A tyrosine on a helix, with a lysine beside it, is the landmark of this site on a predicted nucleic-acid-binding protein from Prochlorococcus marinus, implicated in transcription termination. The binder was a 119-residue nanobody, numbered here sequentially along its chain. All structures and binding effects below were computed, and none was measured in a laboratory.

Target sequence, possibly one domain of the protein: MSQPPILRRCVACKKVLDRKYFLKVTRDFQNGVVFSGGMGRSAYLCPTESCFQEALKRKRLQKSLRCDIHSSVFNMLQKQLNTCIDSDTEA

Starting nanobody: EVQLQESGGGLVQAGGSLRLSCAASGRTSNLVGMGWFRQAPGKEREFVAEIVAANGRTYYADSVKGRFTISRDNAKNTVYLQMNSLKPEDTAVYYCAAKTIDDREFAYWGQGTQVTVSS

The two are predicted to dock like this:
Amino acid sequence: MSQPPILRRCVACKKVLDRKYFLKVTRDFQNGVVFSGGMGRSAYLCPTESCFQEALKRKRLQKSLRCDIHSSVFNMLQKQLNTCIDSDTEA
Amino acid sequence: EVQLQESGGGLVQAGGSLRLSCAASGRTSNLVGMGWFRQAPGKEREFVAEIVAANGRTYYADSVKGRFTISRDNAKNTVYLQMNSLKPEDTAVYYCAAKTIDDREFAYWGQGTQVTVSS
Repeated sequence: MSQPPILRRCVACKKVLDRKYFLKVTRDFQNGVVFSGGMGRSAYLCPTESCFQEALKRKRLQKSLRCDIHSSVFNMLQKQLNTCIDSDTEA
Repeated sequence: EVQLQESGGGLVQAGGSLRLSCAASGRTSNLVGMGWFRQAPGKEREFVAEIVAANGRTYYADSVKGRFTISRDNAKNTVYLQMNSLKPEDTAVYYCAAKTIDDREFAYWGQGTQVTVSS
């Protein structure tokens, strides 16, 4: 028996998928916004440029995480997105 | 709108190895996962392995863990299944499958490639 999927909604396009398919961003209680681990509220985003740009334009991550988000977090998220889509030579 | 083309199947002795390839074409920018399923005669199609676009994580059926490895090329449009230590029960038609952000289930399938493992 496989484990049941844990469904989450993309903050940008609102599509529902198993959370494993999303980029995950967490508001950690101590360390601010992090991309892996962390304890606290999480937001999920499709690994596509269109959803990333929608999240930037409409502040989807800030609304979901209930906090301001420093531009460096968006720069790191863009780098993660490029790694998912682009060749390994950029990683 | 995604097309999948498998290759690499064939006949092999037990204990041998094969590498399957799956090339994706068409509207591939929205792919979130690609993987392999297999169907033996008289049995239901079963999950074999998946690689996830977001983080490159891999998932395997228990029956193939440690023997099969899924990977992808640098362009991320081609996925491979390295099958080692093959057993007669691995005999099946292997299907490449893909899922986009629009799909709750795997929606795109190749035509299948036969793998036959003789004892």

In the starting model, the binder's V32, E50, V52 and K99 surrounded that tyrosine, the target's Y21. The binder's E50, V52 and Y59 met the neighboring target K20, while its CDR3 loop reached toward target K15. Each variant was compared with the parent sequence, meaning the best design up to that point. Mutations always refer to the binder.

The first variant was A53->W/K99->M. In CDR2, A53 had grazed target C84, and in CDR3, K99 had packed on target Y21 and hydrogen-bonded to it. Predicted affinity was essentially unchanged, so the parent stayed. M99 kept the packing without the hydrogen bond, and W53 packed on C84. The binder's A54 also gained contact with target F22, and its R72 bonded to the C84 backbone. Gains and losses may have canceled.

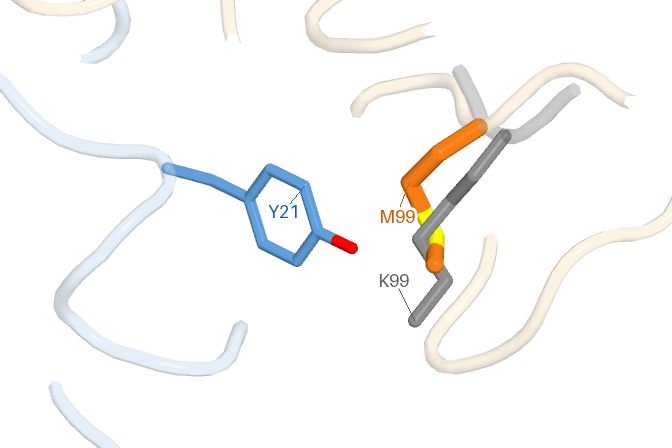
K99->M beside target Y21, with the old side chain gray, the new one orange and target residues blue. In every panel, a dashed line is a polar contact in that particular model; the description keeps to bonds found in a majority of the models.

D102->W replaced a CDR3 aspartate that formed a salt bridge with target K15. This variant was predicted to bind more weakly and was dropped. It could not be placed reliably on the target. Tryptophan is bulky and uncharged, so the lost charge pair was a plausible cause.

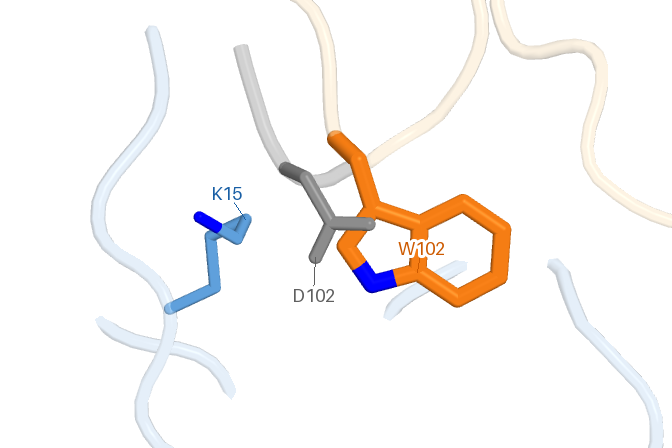
D102->W near target K15.

G33->Y/D103->E/F106->L changed three peripheral residues: G33 in CDR1 and F106 in CDR3 brushed target Y21, and D103 brushed target L17. Predicted affinity fell sharply, and no dependable binding geometry emerged. A ring in place of glycine might have crowded Y21, but the three effects could not be separated.

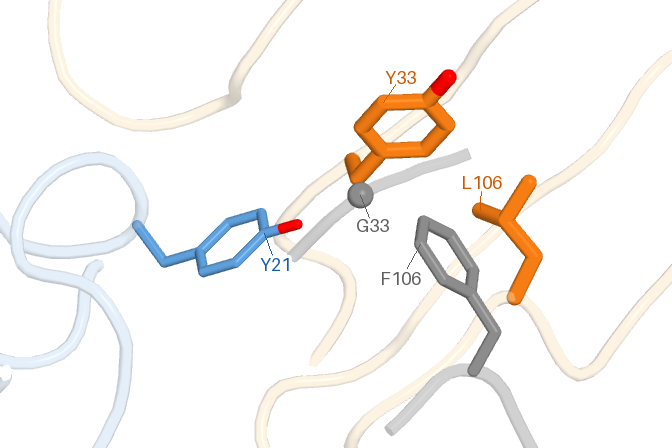
G33->Y and F106->L around target Y21.

In Y59->V/D102->W, the CDR2 tyrosine had packed on target K20 and the aspartate had paired with target K15. The variant came out far behind in the prediction, with its placement uncertain. Since D102->W alone had cost less, Y59->V probably added to the loss. Valine may be too short to cover the lysine's hydrocarbon stem.

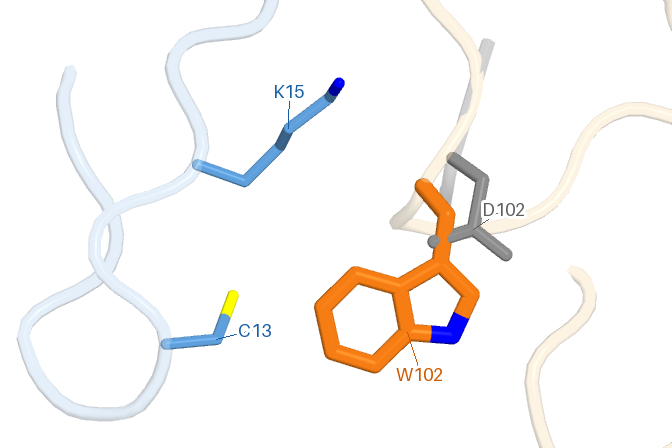
D102->W with target C13 and K15.

A54->I enlarged a CDR2 alanine that rested on target P47. The mutation was predicted to improve binding, and the variant became the parent sequence. I54 kept P47 and also reached the target's L23, Q80 and C84. The branched hydrocarbon apparently filled a largely nonpolar space between strand, loop and helix that alanine had left open.

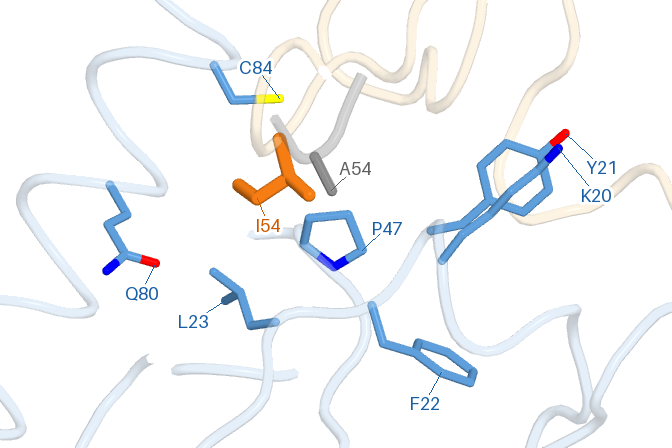
A54->I among target K20, Y21, F22, L23, P47, Q80 and C84.

Next came E50->G/R104->K. In CDR2, E50 formed a salt bridge with target K20 and both hydrogen-bonded to and packed on Y21, whereas R104 in CDR3 only skimmed target V16. The pair was predicted to impair binding severely, and the model gave no trustworthy complex. Removing the glutamate side chain seemed the likelier cause, since the other mutation preserved charge.

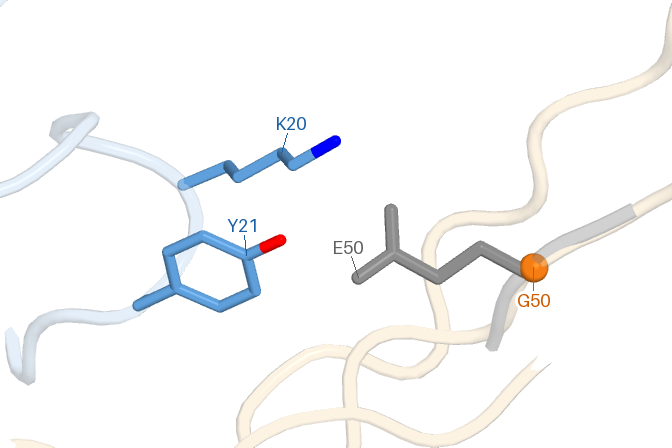
E50->G by target K20 and Y21, with the variant laid onto the earlier design's pose.

S29->H/A53->L altered a CDR1 serine lightly touching target P47 and I85, along with the alanine near target C84. This variant came out ahead in the prediction and became the parent, with I54 retained. H29 only grazed I85, and L53 only grazed C84. Elsewhere, binder F47 gained packing on target M1, while binder K76 lost packing on target T83. These contacts did not clearly explain the gain.

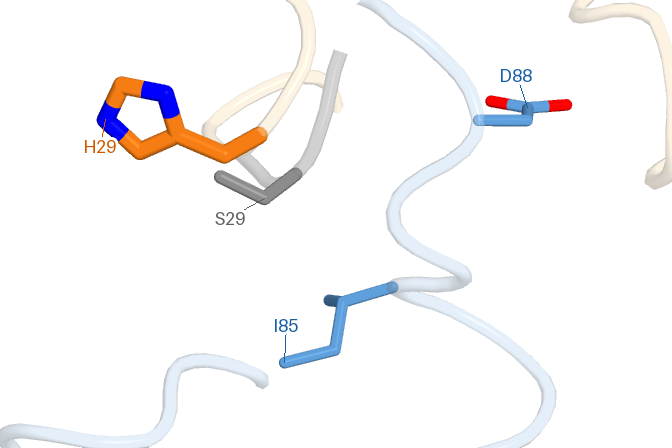
S29->H near target I85 and D88.

D102->Q exchanged the acidic partner of target K15 for a neutral amide. Predicted affinity fell, and the parent was kept. Q102 made only faint contact with K15. Together with the tryptophan result, this suggested that the negative charge mattered and that polarity alone could not replace it.

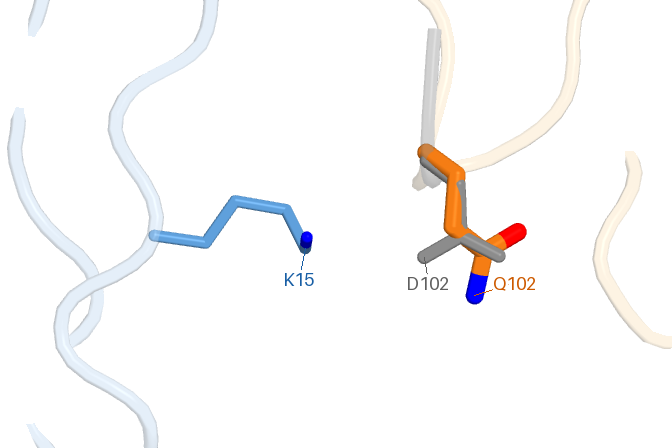
D102->Q next to target K15.

V52->A/Y59->E involved two CDR2 residues lying against target K20, with V52 also against Y21. The variant was predicted to bind much more weakly, and its position on the target was unresolved. Although glutamate could in principle pair with the lysine, both mutations removed nonpolar surface, which may have mattered more.

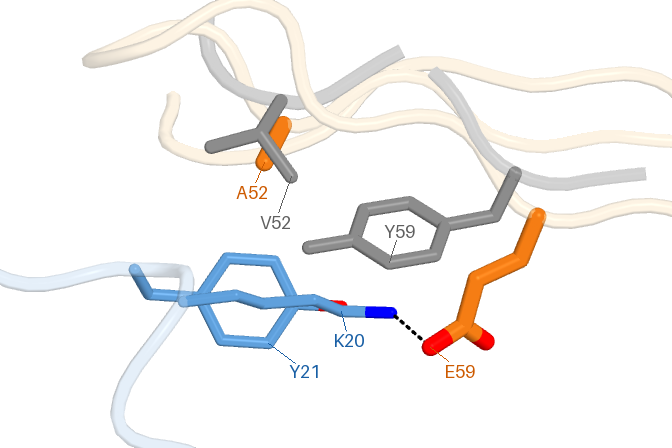
V52->A and Y59->E at target K20 and Y21.

In G33->K/N55->Y/D103->S, the original residues had made only slight contact with target Y21, K20 and L17, respectively. Predicted affinity dropped steeply, and no convincing arrangement was found. Such light contacts explained little, though position 33 may again have lacked room for a side chain.

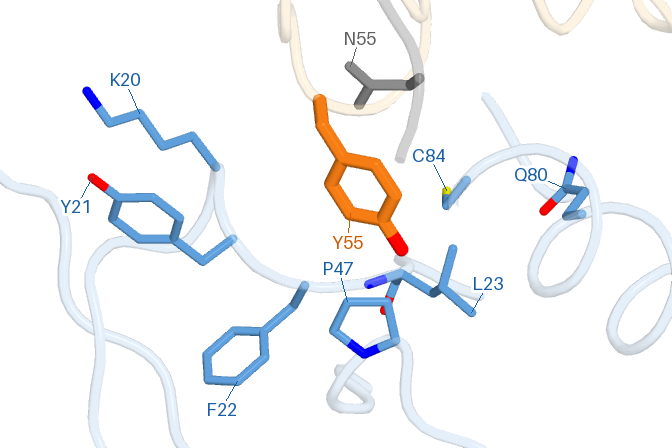
N55->Y with target K20, Y21, F22, L23, P47, Q80 and C84.

I101->G removed a CDR3 side chain that packed on target L17 and C46 in the parent. This single mutation put the variant far behind in the prediction, without a reliable pose. Glycine offers no side chain to bury and makes a loop more flexible, and either effect could have loosened the hold of CDR3.

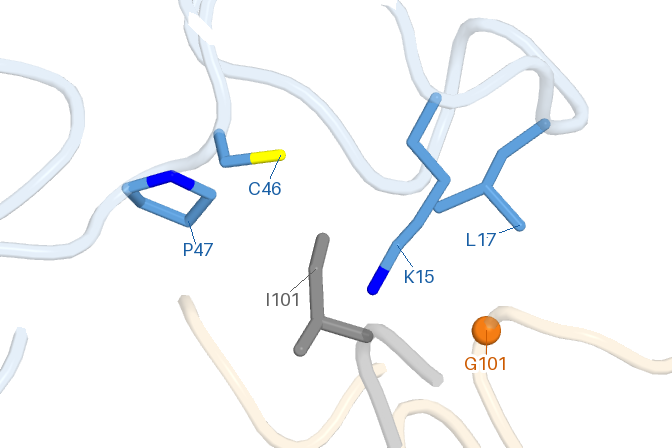
I101->G opposite target K15, L17, C46 and P47.

D102->T/F106->W changed the aspartate paired with target K15 and the phenylalanine at the edge of target Y21. Weaker binding was predicted. T102 scarcely reached K15, W106 had no consistent target contact, and binder F47 lost its packing on target M1. The result fitted a need for charge at 102, although W106 could have contributed.

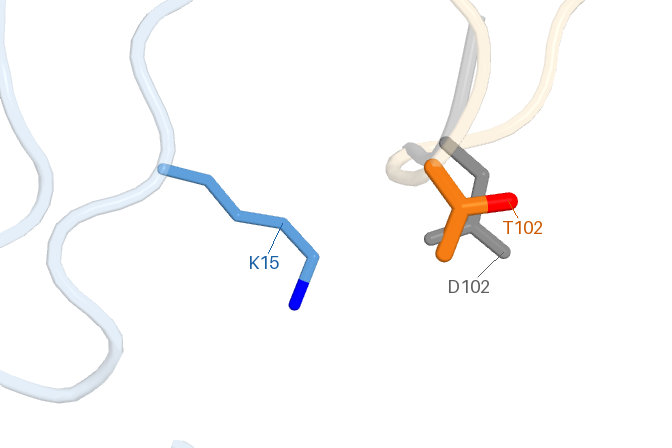
D102->T beside target K15.

E50->L/V52->I/R104->M changed two residues contacting target K20 and Y21, plus an arginine that by then packed on target V16. The combination was predicted to impair binding greatly, and the complex was poorly defined. Leucine can supply neither the salt bridge nor the hydrogen bond of E50, a likely but unisolated cause.

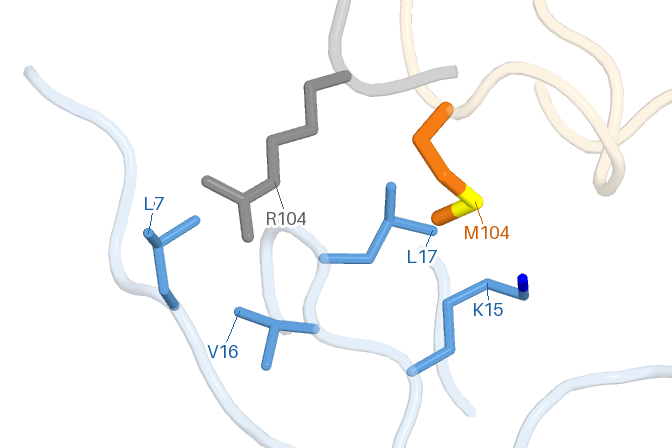
R104->M near target L7, K15, V16 and L17, with the variant laid onto the earlier design's pose.

In G33->L/I54->L/I101->Y, the glycine had bordered target Y21, I54 had packed on target L23, P47 and C84, and I101 on target L17 and C46. Predicted affinity fell a long way, and no credible pose remained. All three replacements were hydrophobic, so size or shape may have been the difficulty.

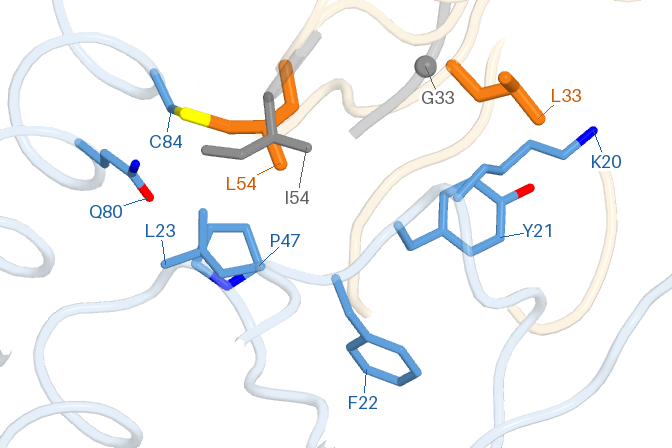
I54->L and G33->L with target K20, Y21, F22, L23, P47, Q80 and C84.

T28->W/E50->S/L53->T combined mutations at a CDR1 threonine close to target T89, the glutamate bound to target K20 and Y21, and the leucine grazing target C84. Much weaker binding was predicted, with no settled placement. Serine is short and uncharged, so it probably could not stand in for E50, though the other mutations may also have hurt.

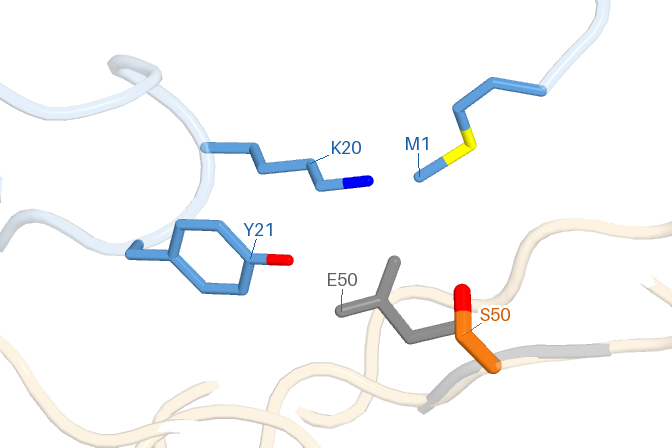
E50->S with target M1, K20 and Y21, the variant laid onto the earlier design's pose.

V52->P/I101->K/D103->H replaced the valine against target K20 and Y21, the isoleucine against target L17 and C46, and the aspartate brushing L17. The variant trailed far behind in the prediction and could not be positioned with confidence. Proline might have distorted CDR2, and lysine would have brought positive charge to a nonpolar patch near target K15.

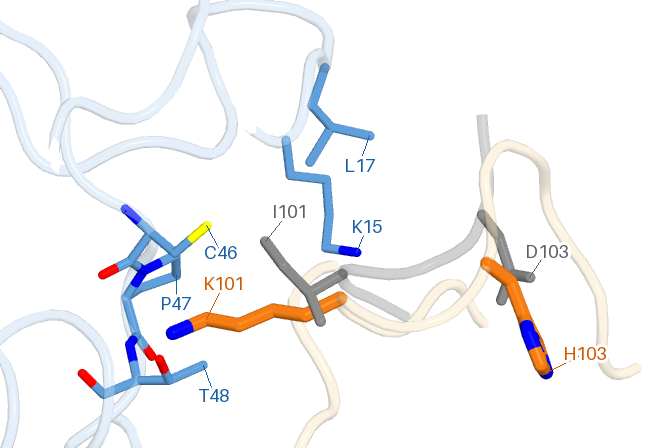
I101->K and D103->H near target K15, L17, C46, P47 and T48, with the variant laid onto the earlier design's pose.

In T28->V/H29->S/I101->V, T28 and H29 had only skimmed target T89 and I85, respectively, while I101 packed on target L17 and C46. The variant was predicted to bind much more tightly and became the parent, keeping L53 and I54. V28 packed on target D86, the backbones of V28 and S29 hydrogen-bonded to target D88, and the restored serine's side chain bonded to D88 too. Binder G26 formed a backbone-to-backbone hydrogen bond with target T89.

V101 kept L17 and C46 and added K15. I54 traded target C84 for L81 and I85, and binder F47 lost its contact with target M1. The gain plausibly came from CDR1 engaging the target's acidic loop, but no single mutation could be credited.

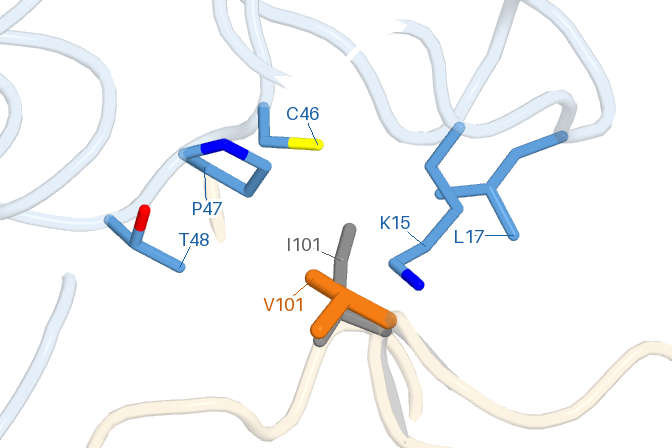
I101->V among target K15, L17, C46, P47 and T48.

L53->W/V101->K changed a leucine lightly touching target C84 and I85 and the valine packed on target K15, L17 and C46. Predicted affinity fell heavily, and the binding geometry became uncertain. Since W53 had been tolerated in an earlier background, suspicion fell mainly on placing a lysine near K15.

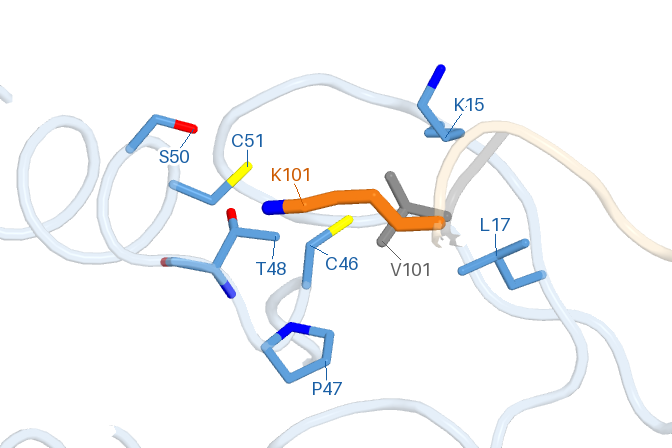
V101->K with target K15, L17, C46, P47, T48, S50 and C51, the variant laid onto the earlier design's pose.

V32->F/I54->L/V101->Q altered three packing residues. V32 lay on target Y21 and P47, I54 on target L23, P47, Q80, L81 and I85, and V101 on target K15, L17 and C46. The variant was predicted to bind far more weakly, with no reliable complex to inspect. Added bulk, shifted branching or new polarity could each have disturbed the fit.

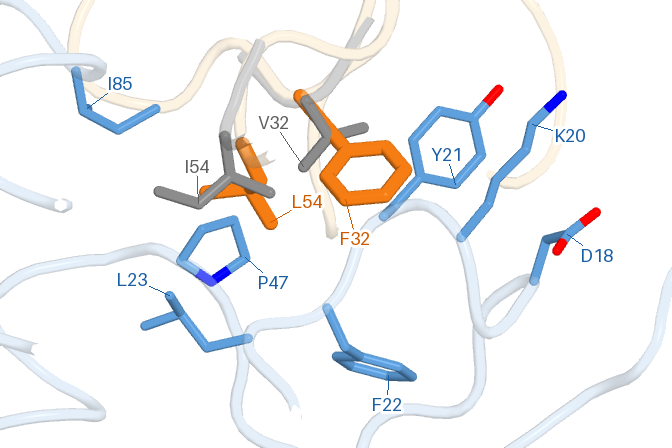
I54->L and V32->F with target D18, K20, Y21, F22, L23, P47 and I85, the variant laid onto the earlier design's pose.

The best design overall differed from the start by T28->V/A53->L/A54->I/I101->V, with position 29 back to serine. It came out far ahead of the start in the prediction, and its interface was modelled with confidence.

Final nanobody: EVQLQESGGGLVQAGGSLRLSCAASGRVSNLVGMGWFRQAPGKEREFVAEIVLINGRTYYADSVKGRFTISRDNAKNTVYLQMNSLKPEDTAVYYCAAKTVDDREFAYWGQGTQVTVSS

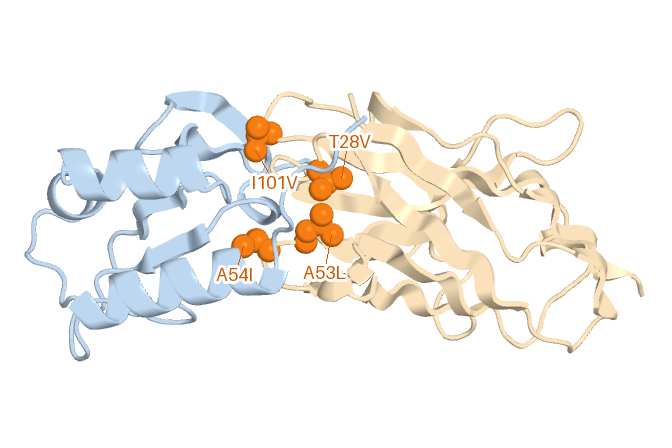
The whole final complex, with the target pale blue, the binder pale orange and side chains that differ from the start as orange spheres.

At the target's K20 and Y21, the predictions favored a glutamate at binder position 50, supported by packing from V32, V52 and Y59. K99 also bonded to Y21, though methionine was tolerated there alongside W53. Every variant that replaced E50, V52 or Y59, or added a side chain at G33, was predicted to bind far more weakly, but each carried other mutations too.

On either side, the predictions favored branched nonpolar residues: isoleucine at binder position 54 against target L23, P47 and the Q80 to I85 stretch, and valine or isoleucine at 101 against target L17 and C46. Glycine at 101 was strongly disfavored, and lysine, glutamine and tyrosine there appeared only in variants with poor predictions, as did leucine at 54. Target K15 was best matched by aspartate at 102, and the neutral replacements tried all lowered predicted affinity.

Finally, the predictions favored a CDR1 with compact V28 and S29 lying along the target's D86 to T89 loop, while framework R72 and N74 bonded to the backbone of target C84 and T83. The favored approach was to preserve both salt bridges, fill the nonpolar spaces with closely fitting side chains, and avoid extra bulk around target Y21 or positive charge near target K15.